Side-chain replacements in a minibinder against a CcmF C-terminal domain-containing protein

The target was the cytochrome c-type biogenesis protein CcmF C-terminal domain-containing protein of Luteolibacter luteus, possibly a single domain of it.

Target sequence: MNPKPLHRSITFWSGIFVMGFITWAWRDSSMMTSGTHVGRVAGMNCEGFVGIRWFQKDTFFAQASFRRPLRSATRTPSFPIARIALVRGQGLPVDKHPSKRIPGLSEQNRIIGEMSYLRSENWIIFIPHWLLILAVAGTWAGVMAWRRRRIEKGLKGSSMGG

Starting binder sequence: GLSEEEIEDKLFDRRVDYAMENGIDPDVAVVAISFLMLEESPDAIDVKIKPGEGYEELYEKLEEIMEEVKEEFEEELN

Backbone model:
Amino acid sequence: MNPKPLHRSITFWSGIFVMGFITWAWRDSSMMTSGTHVGRVAGMNCEGFVGIRWFQKDTFFAQASFRRPLRSATRTPSFPIARIALVRGQGLPVDKHPSKRIPGLSEQNRIIGEMSYLRSENWIIFIPHWLLILAVAGTWAGVMAWRRRRIEKGLKGSSMGG
Amino acid sequence: GLSEEEIEDKLFDRRVDYAMENGIDPDVAVVAISFLMLEESPDAIDVKIKPGEGYEELYEKLEEIMEEVKEEFEEELN
């Protein structure tokens, strides 16, 4: 009877499927902006990042979803690079000129600008796809290496194969 | 001229300013107009929006503001 090889474990395949999905989402984010909003929580996939947003109580929409071409798709790399950021509403007073958008502004920076006028109960975290890949791959590789070390050490107390 | 991105950005700013001049809370205006402009976009593939309970009348008012500002903006461009 063969011991459980690494490629048959649920952990092994789960890591591979998760990384594959993130890679697909990353490529998709260079062409499309997508999101869903239910209650006080929204998620979006856009221009190299996943955004997770929490709204103040009494949001204007009960539910929303969207999928549209990225406005800047023609100039966006196939695997765009965004930065990790956690941004809260700042409640800045809105005089008659609350937002002057700079041409060519990234979607991440545009959303950060919009957040500045919202109450502090609103916040969003931007998680870049490159960071998600690195985190999952590192965790996956670490678990696989740990399991290999356990097998090697088990040679002294177990005949699990080798 | 102006790119479509620049036109959209200027239109958004005008709509938010107009909404606030009509007494709409900036928190509400920024979020609502962002989503209504997604719904208005001709390139959108799948946009589904449901107003929250008690916001149906405000939703209708904002749609009127959206159109009024659009007409004024288009006259300025022409």

All structures and effects on binding described here were computed by a prediction model, and none was measured in a laboratory.

1. The predicted effect of Glu6Val, Val31Met and Leu58Lys in the binder was neutral, so the starting design remained the incumbent, the best design so far. Met31 lay against target Phe55, as valine had. Lys58 only grazed target Phe60, where leucine had packed, and Val6 lost a marginal contact with target Pro103. These positions appeared to allow some latitude, unless opposing effects cancelled.

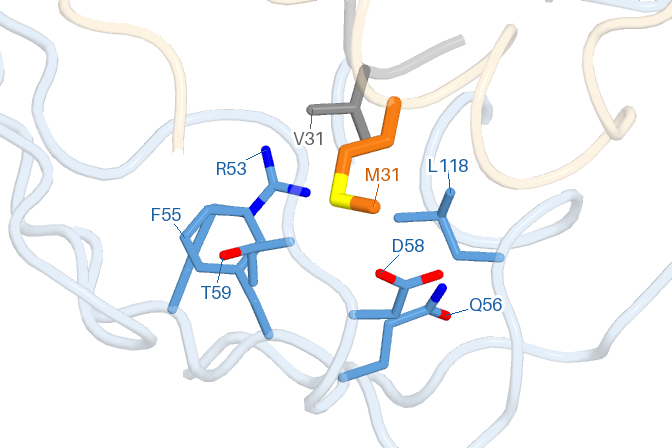
Val31Met near target Phe55, Thr59 and Leu118, with the old side chain in gray, the new one in orange and target residues in blue. These views use one predicted model apiece and draw its polar contacts as dashes; the discussion ignores those that don't recur across predictions.

2. With Asp27Trp and Ile45Gln, the binder was expected to bind about as tightly as before, and neither was kept. Binder Asp27 had formed a salt bridge and a hydrogen bond with target Arg119, whereas tryptophan packed on target Thr59 and Leu118, perhaps compensating with nonpolar contact. Gln45 left target Met32 but retained the backbone hydrogen bond to target Arg67, which requires no particular side chain.

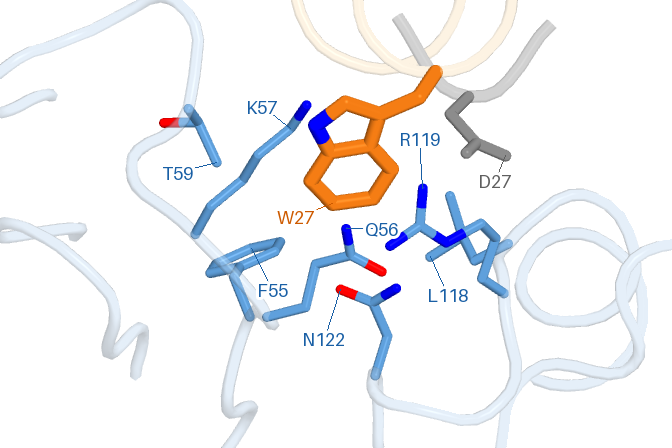
Asp27Trp beside target Thr59, Leu118 and Arg119.

3. Predicted binding after Asp9Glu, Lys48Thr and Tyr55Ala was on par with that of the incumbent, which stayed. The longer Glu9 exchanged salt bridges with target Arg71 and Arg101 for packing on target Arg110, while binder Asp43 gained a salt bridge to that same Arg71. Thr48 preserved the backbone pairing with target Ser65, and Ala55 still reached target Phe60, though no longer Thr59.

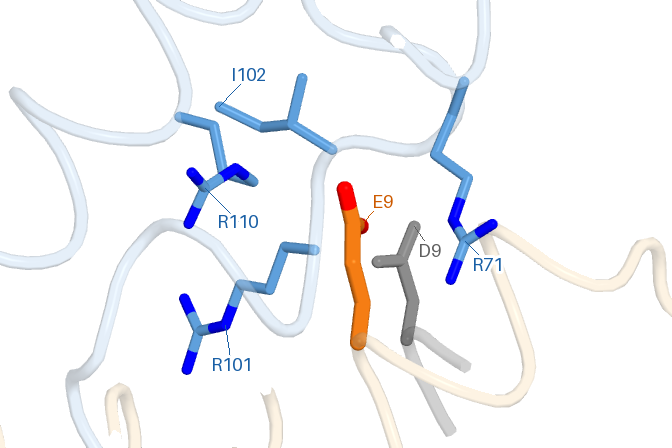
Asp9Glu among target Arg71, Arg101 and Arg110.

4. The variant carrying Leu38Ile and Asp46Gly was predicted to be beneficial and became the incumbent. Ile38, in the binder's second helix, packed on target Phe66 and Arg68 just as leucine had. Gly46 lost a backbone hydrogen bond to target Arg67 and only brushed target Ser65 and Phe66. The contacts did not explain the gain, and neither replacement could be credited separately.

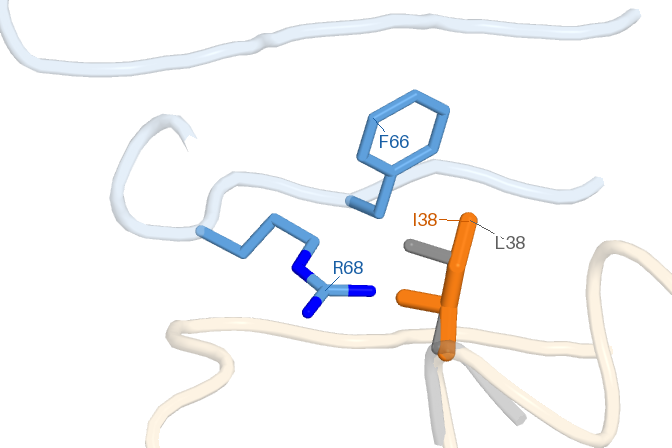
Leu38Ile against target Phe66 and Arg68.

5. Once Asp9Glu, Asp17Lys and Ile45Thr were introduced, the binder was modelled to bind much as before, and the incumbent stood. Lys17, in the first helix, kept the contact with target Val94, added packing on Tyr117, and hydrogen-bonded to target His97 and the Lys96 backbone. Thr45 added a hydrogen bond to the target Arg67 backbone. Glu9 paired with target Arg101 instead of Arg71 and Arg110. The extra hydrogen bonds brought no net benefit, possibly because they merely displaced bonds to water.

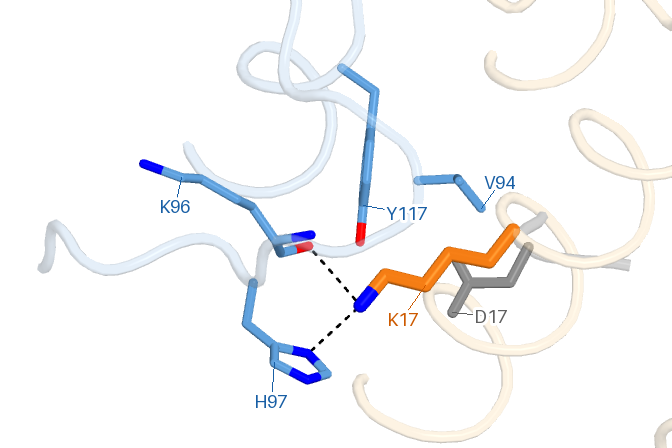
Asp17Lys near target Val94, Lys96, His97 and Tyr117.

6. The computed effect of Ala32Ser, Ile45Phe and Val47Ala was unfavorable, and the variant was discarded. Ser32 touched target Phe61 as well as Phe60, Phe45 added packing on target Met32 and Arg67, and position 47 remained barely in contact. Binder Val30 lost its packing on target Tyr117. A hydroxyl among aromatic rings, or weaker internal support from Ala47, may have outweighed the added contacts.

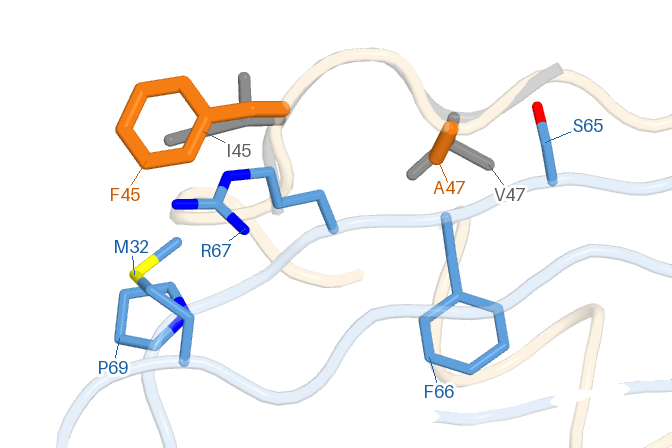
Ile45Phe and Val47Ala beside target Met32, Ser65, Phe66 and Arg67.

7. With Asp27Trp, Ile38Phe and Ser41Tyr, the binder was expected to bind less tightly, so none was retained. Trp27 gave up polar bonds to target Arg119 and Asn122 for packing on Phe55, Gln56 and Leu118. Phe38 kept the same partners as isoleucine, while Tyr41 settled on target Arg68 and Pro69. Binder Glu8 lost its salt bridge to target Arg68. Since Asp27Trp had been tolerated in variant 2, crowding near that arginine was a plausible cause.

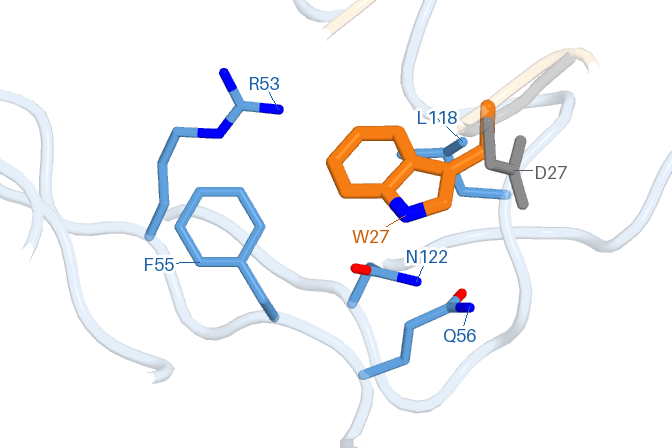
Asp27Trp near target Phe55, Gln56, Leu118 and Asn122, with the old binder laid onto the new pose.

8. Predicted binding after Glu5Leu and Lys10Glu was far worse than that of the incumbent, and the pair was rejected. The model could no longer place the binder reliably, so new contacts could not be assigned. Binder Glu5 had packed on target Arg71 and formed a salt bridge with Arg75, which leucine could not reproduce. Lys10 had lacked a stable partner, but reversing its charge might have disturbed the already acidic first helix.

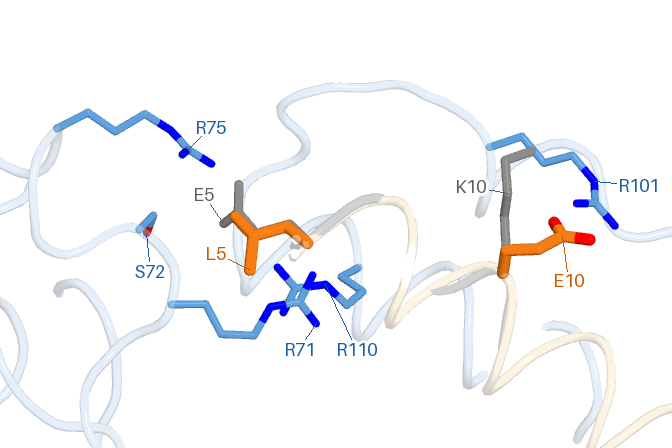
Glu5Leu and Lys10Glu near target Arg71, Arg75 and Arg101, with the variant laid onto the earlier design's pose.

9. The variant carrying Glu5Asn and Glu8Asp was predicted to be detrimental and was set aside. Asn5 hydrogen-bonded to target Arg71 but lost the salt bridge to Arg75. Asp8, though still charged, scarcely reached target Arg71 and lost glutamate's salt bridges to Arg68 and Arg71. This suggested that the target's arginines called for both negative charge and sufficient length at these positions.

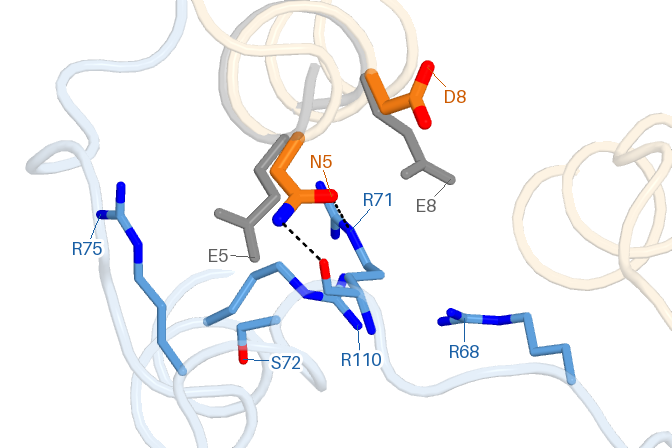
Glu5Asn and Glu8Asp facing target Arg68, Arg71 and Arg75.

10. Once Ile38Val and Gly52Pro were introduced, the binder was modelled to bind more loosely, and the incumbent stayed. The smaller Val38 still met target Phe66 and Arg68. Pro52 packed on target Thr59, Phe60 and Phe61 but lost glycine's backbone hydrogen bond to Phe60. Proline has no amide hydrogen to donate and constrains the backbone, which may have made it unsuitable just beyond the binder's strand.

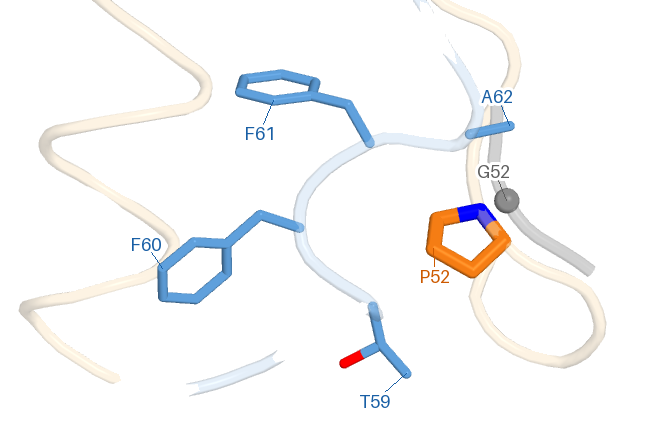
Gly52Pro beside target Thr59, Phe60 and Phe61.

11. The predicted effect of Asp17Lys, Leu36Phe and Pro51Leu was favorable, and all were carried into a new incumbent. Binder Leu36 had made no lasting target contact, whereas phenylalanine reached target Phe60 and Phe61. Leu51 packed on target Phe60, which proline had only grazed. Lys17 made merely glancing contacts around target Val94, where aspartate had packed. Fuller burial of the target's aromatic pair was the likeliest explanation, although no replacement was isolated.

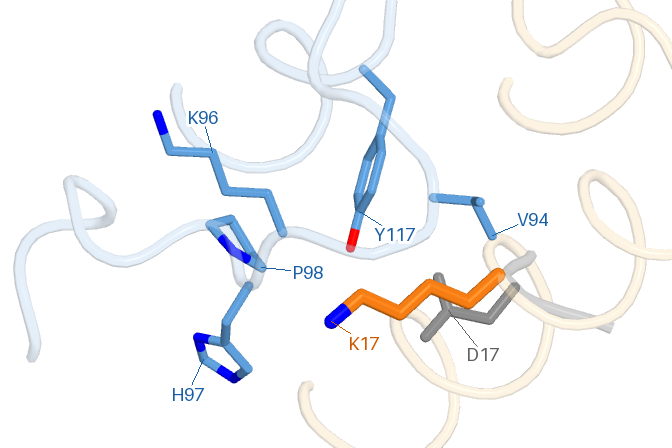
Asp17Lys near target Val94, Lys96, His97 and Tyr117.

12. With Phe35Trp and Ile45Thr, the binder was expected to bind less tightly, and both were dropped. Trp35 met the same target residues as phenylalanine, namely Phe61, Ala64, Ser65 and Phe66, while Thr45 added a hydrogen bond to the target Arg67 backbone. No lost contact accounted for the decline. Because Ile45Thr had appeared in neutral variant 5, a poorer fit of the larger ring seemed possible.

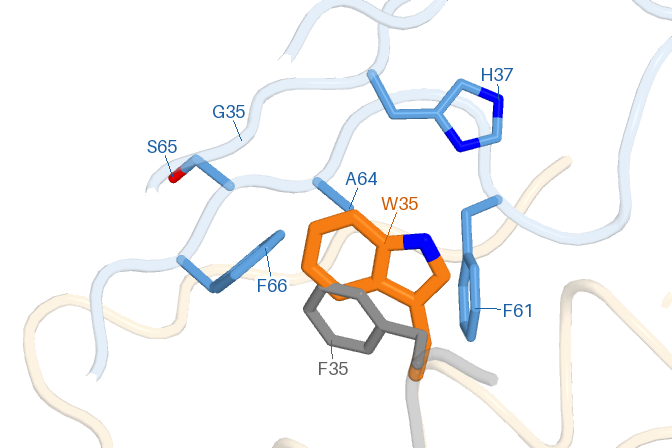
Phe35Trp against target Phe61, Ala64, Ser65 and Phe66.

13. Predicted binding after Asp9Glu, Asp13Glu and Ile45Thr was worse than that of the incumbent, which was retained. Binder Asp13 had formed a salt bridge with target Arg101 and a hydrogen bond with Tyr117, and the longer glutamate lost both. Glu9 kept its salt bridge to target Arg101 but not Arg71, and Thr45 preserved the backbone pairing. The other replacements had occurred together in neutral variant 5, pointing tentatively to a need for the shorter acid at position 13.

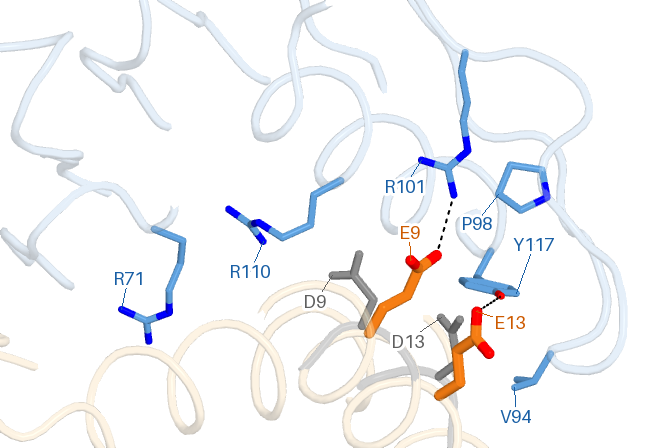
Asp9Glu and Asp13Glu near target Arg71, Arg101 and Tyr117.

14. The variant carrying Ala32Ser and Phe35Tyr was predicted to be strongly detrimental and was discarded. Ser32 added a hydrogen bond to the target Phe60 backbone. Tyr35 kept target Phe61 and Phe66 but left Ala64 and Ser65 for His37. Farther away, binder Glu5 and Asp9 lost salt bridges to target Arg75 and Arg71, respectively. Placing hydroxyls in this largely nonpolar patch may have shifted the whole binder.

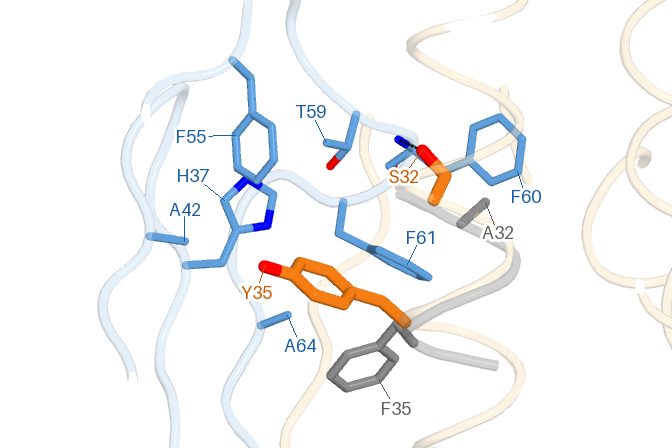
Phe35Tyr and Ala32Ser near target His37, Phe60, Phe61 and Ala64.

15. Once Lys17Trp and Ile49Phe were introduced, the binder was modelled to bind more tightly, and this variant became the incumbent. Trp17 lay against the target loop at Val94, Asp95 and Lys96, where lysine had been only loosely engaged. Nearby, binder Lys10 and Arg14 gained hydrogen bonds to that loop's backbone. Phe49 kept isoleucine's contact with target Phe61 and extended to Ala64. Either ring, or both, may have helped by covering more surface.

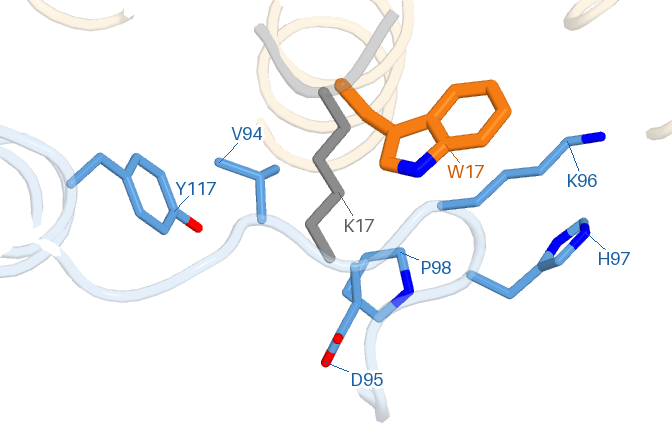
Lys17Trp against target Val94, Asp95 and Lys96.

16. The computed effect of Val47Ala and Glu76Asp was strongly unfavorable, with no dependable binding pose, and neither was kept. Binder Val47 had only skimmed target Ser65 and Phe66, and Glu76 had hardly touched target His97, so these contacts offered little explanation. Val47Ala had also featured in unfavorable variant 6, hinting that valine supported the binder's own structure.

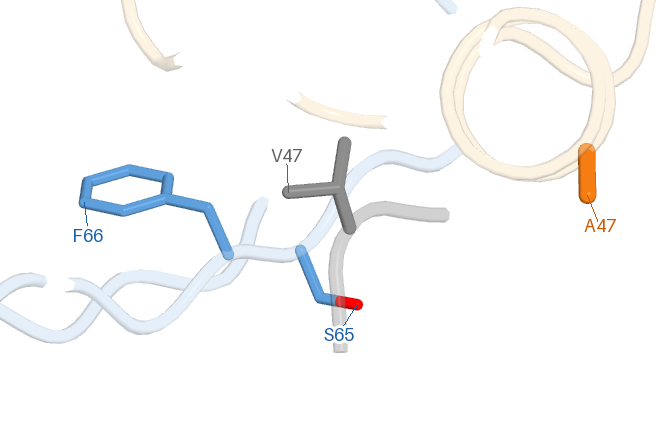
Val47Ala beside target Ser65 and Phe66, with the variant laid onto the earlier design's pose.

17. With Asp13Phe and Phe49Ala, the binder was expected to bind far less tightly, and the incumbent stood. The complex could not be modelled with confidence. Phenylalanine at position 13 could not supply aspartate's polar bonds to target Arg101 and Tyr117, while alanine removed the ring that had covered target Phe61 and Ala64. Either loss might have sufficed.

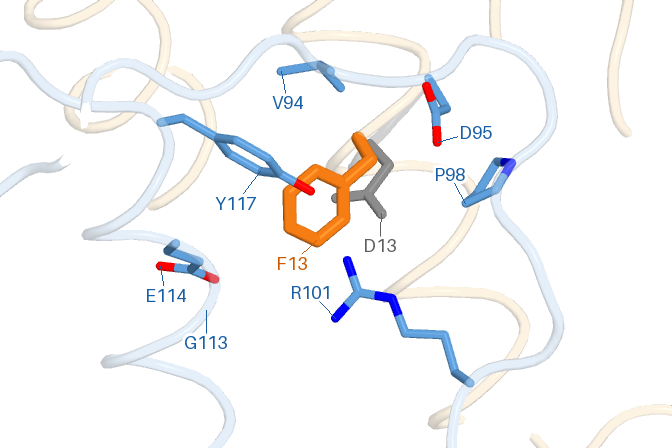
Asp13Phe near target Pro98, Arg101 and Tyr117, with the variant laid onto the earlier design's pose.

18. Predicted binding after Ala32Phe and Tyr55Trp was far worse than that of the incumbent, and the variant, whose pose was uncertain, was rejected. Binder Ala32 and Tyr55 had both packed on target Phe60, with Tyr55 also hydrogen-bonding to the target Asp58 backbone. Enlarging both probably overfilled the space around that ring, especially as a reduction at position 55 had been tolerated in variant 3.

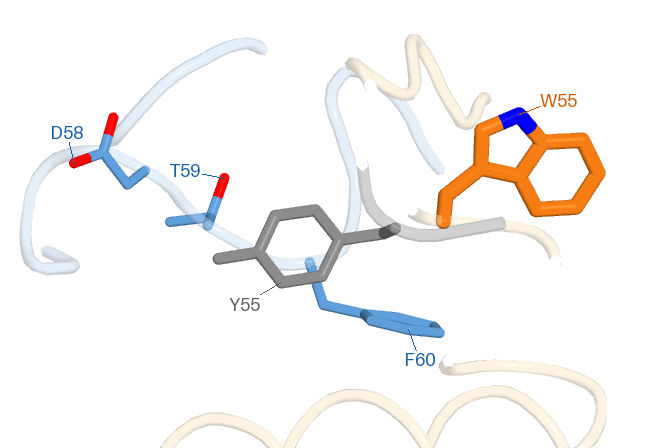
Tyr55Trp near target Asp58, Thr59 and Phe60, with the variant laid onto the earlier design's pose.

The best design overall was variant 15, which had a confidently modelled interface and far better predicted binding than the start. Relative to the starting binder, it carried Asp17Trp, Leu36Phe, Leu38Ile, Asp46Gly, Ile49Phe and Pro51Leu.

Final binder sequence: GLSEEEIEDKLFDRRVWYAMENGIDPDVAVVAISFFMIEESPDAIGVKFKLGEGYEELYEKLEEIMEEVKEEFEEELN

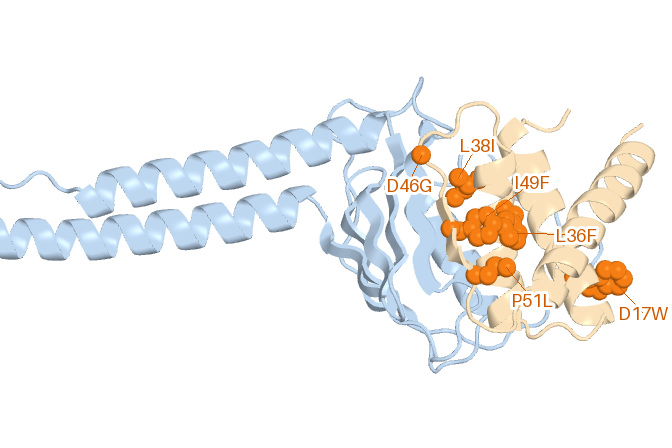
The whole final complex, with the target in pale blue, the binder in pale orange and side chains that differ from the start as orange spheres.

Although replacements were always assessed in combination, the predictions favored close nonpolar packing around target Phe60, Phe61, Ala64 and Phe66. The preferred binder residues were phenylalanine at 35, 36 and 49, leucine at 51, isoleucine at 38 and a small alanine at 32. Alongside this patch, binder residues 45, 48, 50 and 52 paired with the target backbone from Phe60 to Arg67, with some side-chain freedom at 45 and 48.

On the binder's first helix, the predictions favored tryptophan at 17 against the target's Val94 loop, and acids of matched length for the target's arginines: Glu5 for Arg75, Glu8 for Arg71, and the shorter Asp13 for Arg101 and neighboring Tyr117. Binder Asp9 and Asp27 also formed salt bridges but appeared more replaceable. The changes to avoid, judging from the variants with poorer predicted binding, were removing or resizing the acids at 5, 8 and 13, placing hydroxyls or larger rings at 32 and 35, shrinking Val47 or Phe49, and putting proline at 52.